Fitting a Nanobody Loop to a Tail Fiber Assembly Protein

A site that mixes nonpolar side chains, exposed backbone and charged groups poses a chemical problem: a binder must cover the oily surface while replacing the hydrogen bonds that polar groups made with water. The target here, a tail fiber assembly protein from Xenorhabdus, presented such a site to a nanobody of 125 residues. All structures and binding effects described are computed predictions, which only experiments could confirm.

Target sequence: MYYYSAKMNAFYPVEMKQRYIDAGSWPDDGIEVSESVFNEFAIIDPPVGKRRVAGSDGLPAWGDIPPPTPEEWQRSAEREKQRLMNEARDKIAPLQDAVDLEMA

Starting nanobody: QLQLQESGPGLVKPSETLSLTCTVSGGSISFRNYAWGWIRQPPGKGLEWIGHIGRGEITYYNPSLENRVTISVDTSKNQFSLKLSSVTAADTAVYYCARFPGSDDSDEPAGIDYRGQGTLVTVSS

Structure prediction before any mutation:
């Protein structure tokens, strides 16, 4: 048996309850859930494009994964660009692209 | 479609080092919002938290095991690992890798976000 905490969006095995209490981390909003609920939401792959969220009833539910922010998108693109530049430097002359156009 | 899969030898001799790897697929290992670690269940006993690696790649270990445990990460392979040295029969258990909710620099066990299916490791001559 597991307790699900909507605040933490996490599962707490009843067998470890005393350890969580001793550590001061036992949730105050836990709802008892079955092992089949734990398996569905914590072991089995989420549906495509979904992540586990706390439902309005305090139980786990599937919600949509939010899109990246513009800043997250920019950082991902910069990391990929740097990785490709490093790889090209090791094999061939560097590409003449974005580095040459950094005018600011 | 996050998946966690344990791998490693199912049989380890006493006094040797138990070594397991957790391969993460369907998502990337990240420490901003998550910690990654290990729990185990010896036969006929309750679950025991072993340790995790969290924000800043800082490791936190169960004090009863900390002299023998190393948890590490290889982000290029999207894997994290457990090494437990100087094993005895008492280390026989089902070992699970897991993702935990992140908290700011917590050294305490946290609830389980996602858990692998587990792998049995037997310590025997």
């Amino acid at each position: 048996m597991y307790y699900y905490s909507a605040k933490m969006n996490a599962f707490y095995p009843v067998e470890m309850k005393q350890r969580y209490i001793d550590a001061g981390s036992w949730p105050d909003d836990g709802i008892e859930v079955s092992e089949s609920v734990f398996n569905e939401f914590a072991i089995i792959d989420p549906p495509v494009g979904k992540r586990r969220v706390a439902g309005s009833d305090g139980l786990p539910a599937w919600g949509d994964i939010p899109p990246p922010t513009p800043e997250e998108w920019q950082r991902s693109a910069e990391r990929e660009k740097q990785r490709l530049m490093n790889e090209a430097r090791d094999k061939i002359a560097p590409l003449q692209d974005a580095v040459d156009l950094e005018m600011a | 479609q996050l998946q966690l899969q344990e791998s490693g030898p199912g049989l380890v001799k006493p006094s040797e080092t138990l070594s397991l790897t957790c391969t993460v697929s369907g998502g990337s290992i990240s420490f901003r919002n998550y910690a990654w670690g290990w729990i185990r269940q010896p036969p006929g006993k309750g679950l025991e938290w072993i340790g995790h690696i969290g924000r800043g790649e800082i490791t936190y270990y169960n004090p009863s095991l900390e002299n023998r445990v190393t948890i590490s990460v290889d982000t290029s392979k999207n894997q994290f690992s457990l090494k437990l040295s100087s094993v005895t029969a008492a280390d026989t258990a089902v070992y699970y890798c897991a993702r935990f909710p992140g908290s700011d620099d917590s050294d305490e066990p946290a609830g389980i976000d996602y858990r692998g299916q587990g792998t049995l490791v037997t310590v025997s001559s």

Residues are numbered sequentially along each chain, not by an antibody convention. In the starting model, much of the contact came from the binder's third complementarity-determining region, CDR3. Its Pro109 lay against target Arg19, Tyr20 and Ala23, its Ile112 against Pro13 and Phe38, and its Asp113 paired with target Arg52. Framework residues Gln3, Gln41, Leu47 and Arg115 also reached the target. Each mutant was made from the best design so far and compared with it.

The first mutant combined P101L, G111A and Y114Q, and was about level with the start by the score. Leu101 reached target Met8 as well as Ala10, and Ala111 rested on target Ala10 and Tyr12, which glycine had only grazed. Gln114, however, gave up the tyrosine's packing against target Ala42 and Pro46. Gains and losses may have canceled, and the substitutions were not kept.

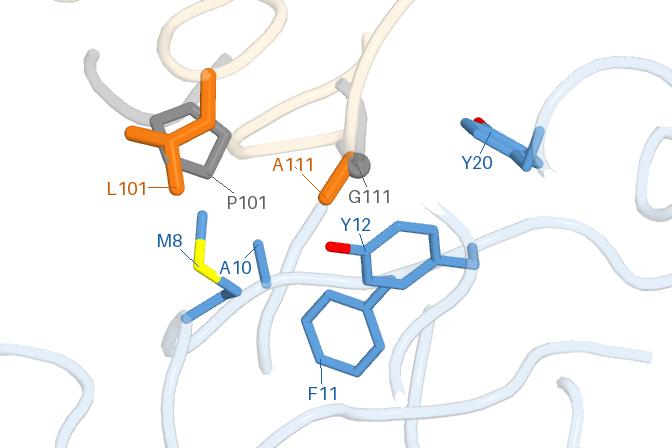
G111A and P101L near target Met8, Ala10 and Tyr12, with old side chains gray, new ones orange and target residues blue. Dashes in these pictures mark polar contacts in a single prediction; the text follows the consensus of the predictions, so the two can differ.

The combination of E108I, I112V and D113I was computed to be unfavorable. No reliable binding arrangement emerged, so new contacts could not be assigned. Isoleucine at 113 could not supply the charge that had paired with target Arg52, and valine shortened the side chain facing target Pro13 and Phe38, but no single cause was isolated. The starting design stayed.

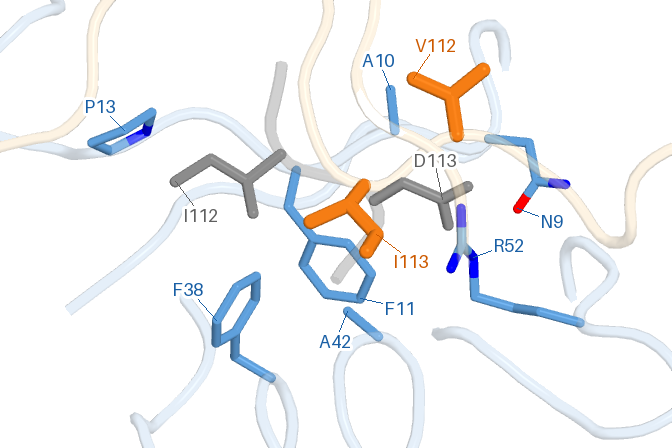
D113I and I112V with target Phe11, Pro13, Phe38 and Arg52.

A mutant carrying E108K and P109I was superior by the score and became the best design so far. Ile109 kept the proline's packing against target Arg19 and Tyr20 and its backbone hydrogen bond to Ser25, though not its contact with Ala23. Lys108 only brushed target Ala23 and Gly24. Since no firm contact was added, the contacts did not explain the gain; the reversed charge or release from proline's ring may have helped.

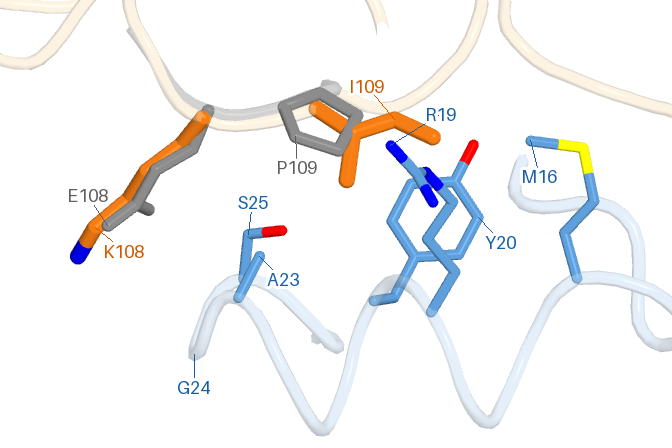
P109I and E108K beside target Arg19, Tyr20, Ala23 and Ser25.

The single substitution I112L was computed to be strongly unfavorable and was discarded. Ile112 had joined its backbone to that of target Phe11 by a hydrogen bond while fitting against Pro13 and Phe38. With leucine, the nanobody could not be placed with confidence. The two residues are isomers, so the likely issue was shape: isoleucine branches at the beta carbon, next to the backbone, and leucine one carbon farther out.

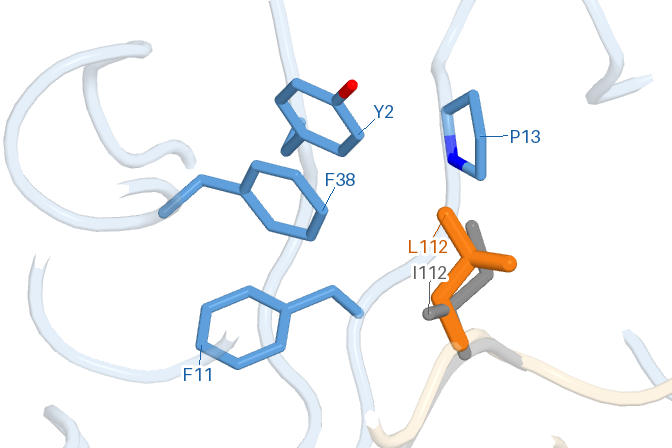
I112L among target Tyr2, Phe11, Pro13 and Phe38.

The single substitution A110L was computed to be favorable and was carried forward with Lys108 and Ile109. Both alanine and leucine made a backbone hydrogen bond to target Tyr20, and the larger side chain gained no steady contact. The improvement belonged to this substitution, but its structural cause remained unclear.

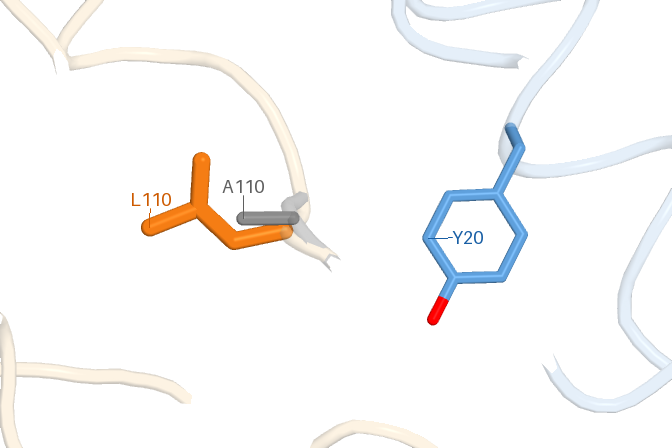
A110L next to target Tyr20.

Pairing G111V with I112Y gave a mutant far inferior by the score, and it was dropped. The model yielded no dependable complex. Valine added bulk where glycine had lain close to the target strand from Ala10 to Tyr12, and tyrosine put a large ring where even leucine had been unfavorable. Either could have disturbed the backbone pairing with target Phe11.

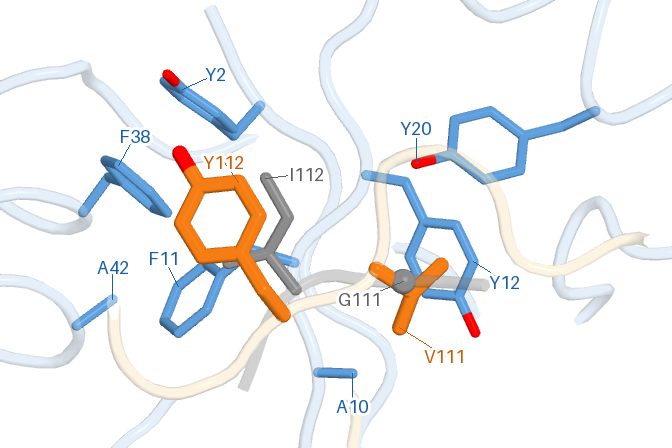
I112Y and G111V, laid onto the earlier design's pose, with target Ala10, Phe11, Tyr12 and Phe38.

The mutant with I109V and G111I was computed to be strongly unfavorable and was not retained. Its position on the target was uncertain. Valine trimmed the side chain that had met target Arg19 and Tyr20, while isoleucine introduced a branched group beside the target strand. Because Ile112 was unchanged, crowding at 111 became a plausible explanation, although a cost at 109 could not be excluded.

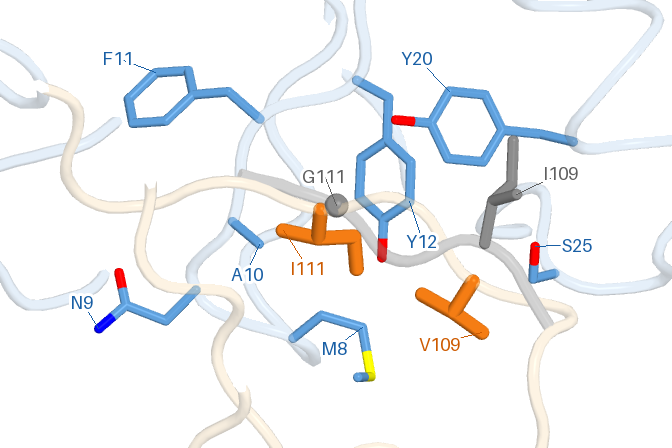
I109V and G111I, superimposed on the earlier pose, near target Ala10, Tyr12, Tyr20 and Ser25.

Together, G111F and Y114E were far inferior by the score and were set aside. No trustworthy arrangement was found. A phenyl ring probably needed more room than the glycine position offered, and glutamate replaced an aromatic surface with a charge beside nonpolar target Ala42 and Pro46.

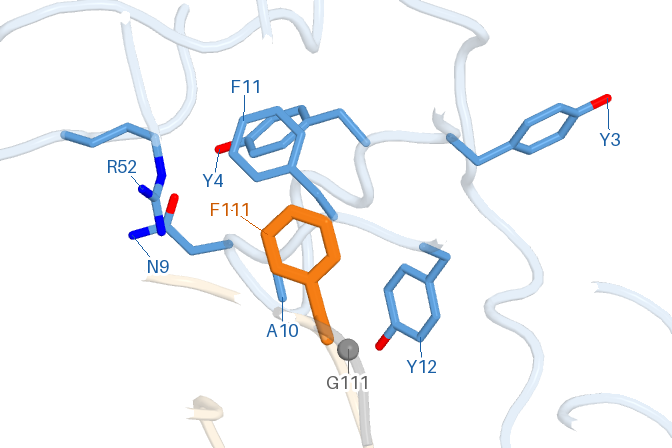
G111F, placed on the earlier pose, with target Tyr4, Ala10, Phe11 and Tyr12.

The substitutions P101V and D113M were computed to be unfavorable and were not adopted. Val101 added contact with target Met8. Met113 preserved the backbone hydrogen bond to target Arg52 but lost the salt bridge. Elsewhere, binder Ile109 gained target Met16 and binder Tyr114 lost target Pro46. One reasonable inference was that extra nonpolar contact did not repay the loss of the charge pair.

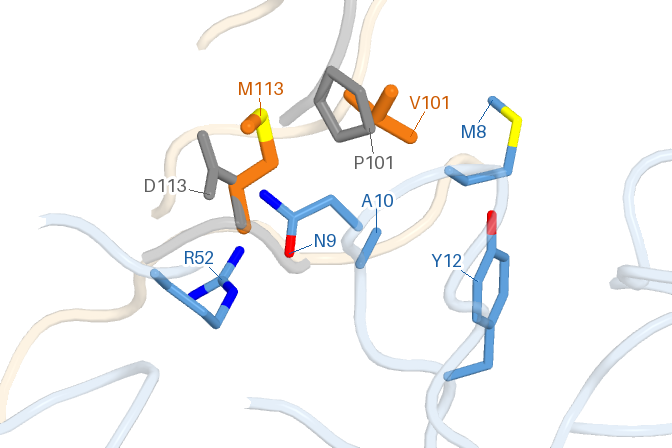
D113M and P101V alongside target Met8, Ala10 and Arg52.

A triple mutant, K108W, I112V and D113Q, proved far inferior by the score and was rejected. In the best design so far, Lys108 now rested against target Ser25, Ile112 met Pro13 and Phe38, and Asp113 paired with Arg52. The mutant altered all three and had no reliable placement. It shared with the second mutant both valine at 112 and an uncharged residue at 113, so those effects remained entangled.

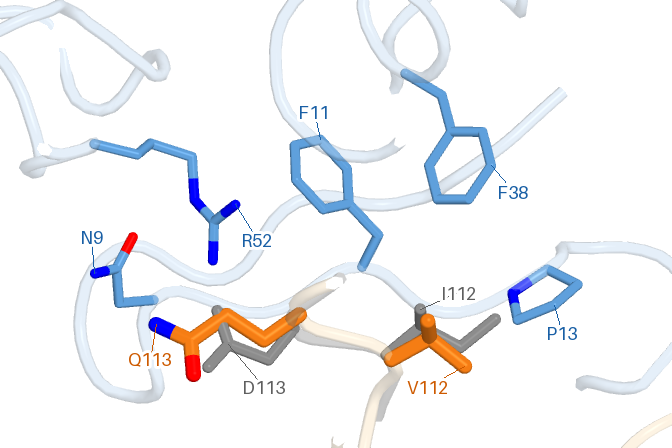
I112V and D113Q, overlaid on the earlier pose, with target Phe11, Pro13, Phe38 and Arg52.

In CDR1, S30N left the score essentially unchanged. Neither serine nor asparagine made a lasting contact with the target, consistent with a mild polar exchange away from the interface. Ser30 was kept.

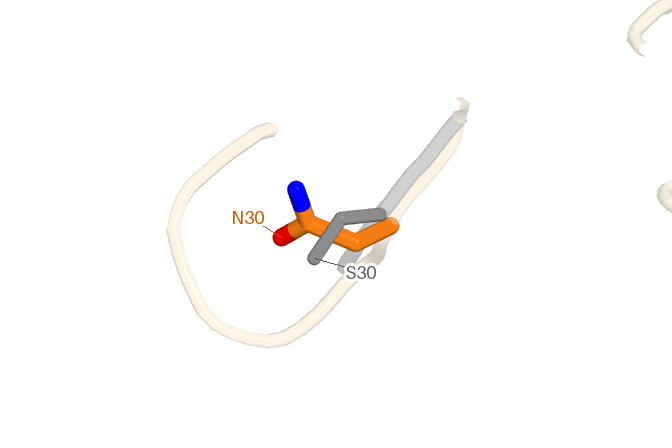
S30N, with the old binder laid onto the new pose and no target residue near enough to draw.

Combining K108L with I109F was computed to be strongly unfavorable, and neither was kept. Phe109 lay against target Met16 and Tyr20 but lost the contact with Arg19 and the backbone hydrogen bond to Ser25. Leu108 only skimmed target Ala23 and Ser25, and the nanobody shifted on the target. The rigid ring may have been accommodated only by displacing the loop.

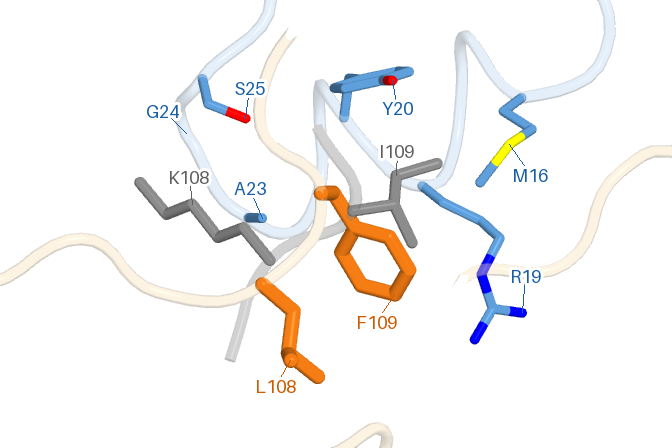
I109F and K108L near target Met16, Arg19, Tyr20 and Ser25.

The mutant bearing K108F, G111S and I112Q was far inferior by the score and was abandoned. No convincing complex was predicted. Glutamine would have set a polar amide against nonpolar target Pro13 and Phe38, a poor exchange for isoleucine. Given the sensitivity of position 112, the result said little about whether a small serine could fit at 111.

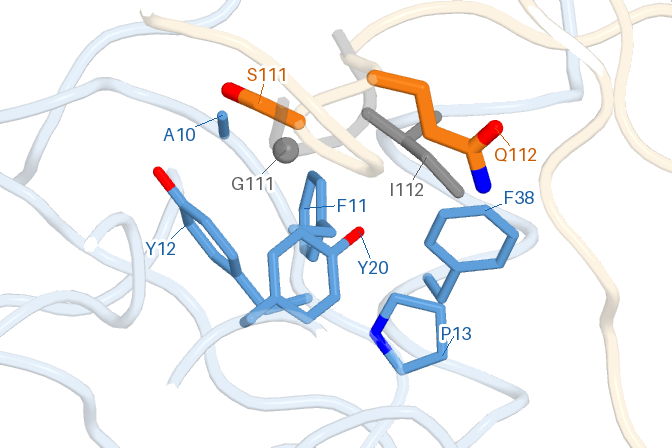
I112Q and G111S, laid onto the earlier pose, with target Phe11, Tyr12, Pro13 and Phe38.

On its own, K108P was inferior by the score, so lysine remained. Proline contacted target Ala23, whereas lysine had contacted Ser25. The substitution also removed a positive charge and restricted the backbone, and any of these differences could have accounted for the decline.

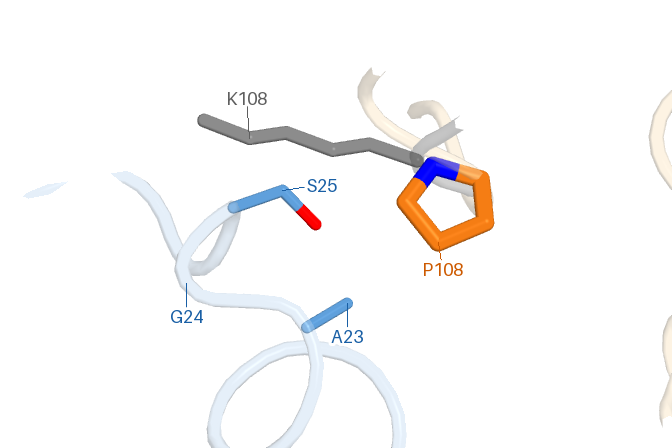
K108P beside target Ala23, Gly24 and Ser25.

The pair I109P and G111R was computed to be strongly unfavorable and was discarded. The nanobody had no well-defined position. Proline at 109 had been compatible with the starting complex, so suspicion fell mainly on the long, charged arginine beside the target strand, though it was not tested alone.

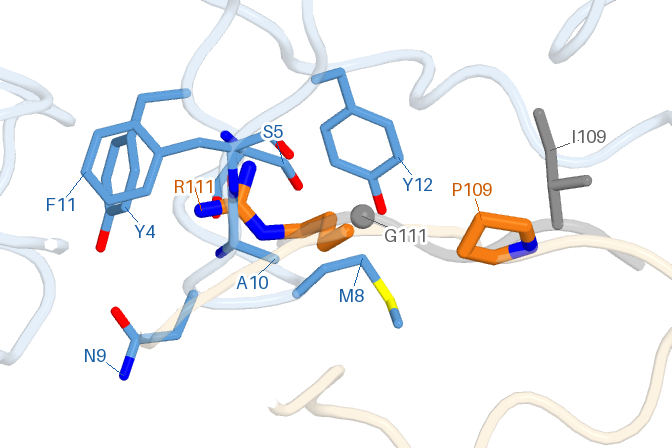
G111R and I109P, superimposed on the earlier pose, with target Met8, Ala10, Phe11 and Tyr12.

With K108E and I109L, the design was inferior by the score, and both were left behind. Leu109 preserved the isoleucine's contacts and added target Met16, while Glu108 returned to target Ala23 in place of Ser25. Broader contact at 109 therefore did not guarantee improvement. The result agreed with a preference for lysine at 108, but leucine's shape might also have contributed.

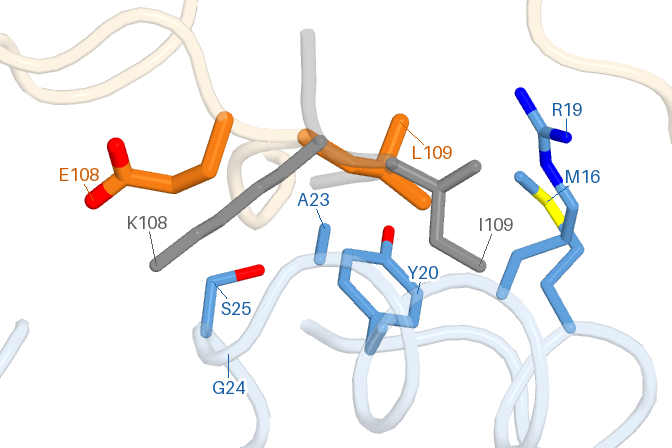
I109L and K108E among target Met16, Arg19, Tyr20, Ala23 and Ser25.

The mutant combining P101A, G102S and D107N was computed to be favorable and became the best design so far. Ala101 only lightly touched target Met8 and Ala10, where proline had sat against Ala10. Positions 102 and 107 made no steady target contact before or after. The contacts did not explain the gain, which might have reflected loop conformation or the removal of a negative charge.

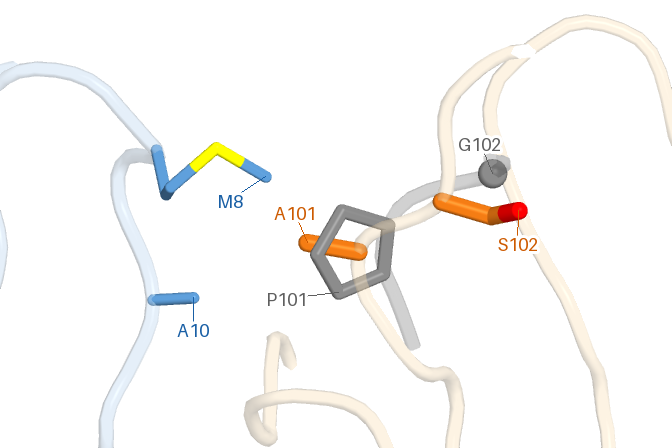
P101A and G102S near target Met8 and Ala10.

That mutant was the best design overall. It carried P101A, G102S, D107N, E108K, P109I and A110L, all in CDR3, and was far superior to the start by the score, although its interface was predicted with only moderate confidence.

Final nanobody: QLQLQESGPGLVKPSETLSLTCTVSGGSISFRNYAWGWIRQPPGKGLEWIGHIGRGEITYYNPSLENRVTISVDTSKNQFSLKLSSVTAADTAVYYCARFASSDDSNKILGIDYRGQGTLVTVSS

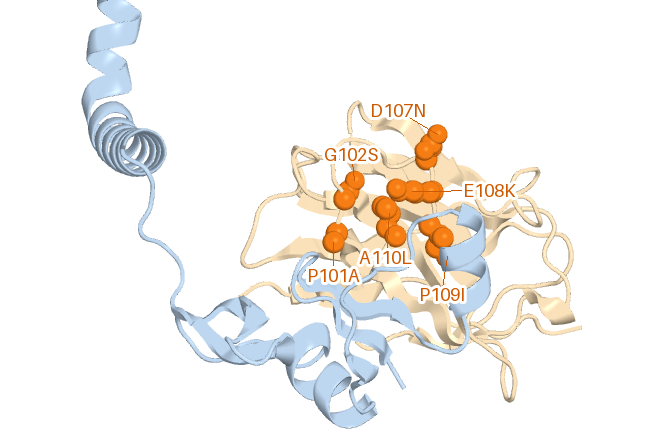
The final complex, with the target pale blue, the binder pale orange and side chains that differ from the start as orange spheres.

For this target, the predictions favored a CDR3 anchored by Ile112, its backbone paired with target Phe11 and its beta-branched side chain against Pro13 and Phe38. Beside it they favored minimal bulk at 111, where glycine was retained and alanine was tolerated in one combination. An acidic Asp113 facing target Arg52 and an aromatic Tyr114 over Ala42 and Pro46 also persisted, though neither was changed alone. Framework Leu47 and Arg115, never varied, supplied further packing and backbone hydrogen bonds.

Earlier in the loop, the predictions favored lysine at 108 near target Ser25, a medium-sized aliphatic isoleucine at 109 against target Met16 and Tyr20, and leucine at 110, whose backbone bonded to Tyr20. Ala101, Ser102 and Asn107 were favored as a group. The clearest changes to avoid were replacing Ile112, even with its isomer, and putting proline at 108. Combined substitutions also argued against a large side chain at 111, an aromatic ring at 109 and loss of the negative charge at 113.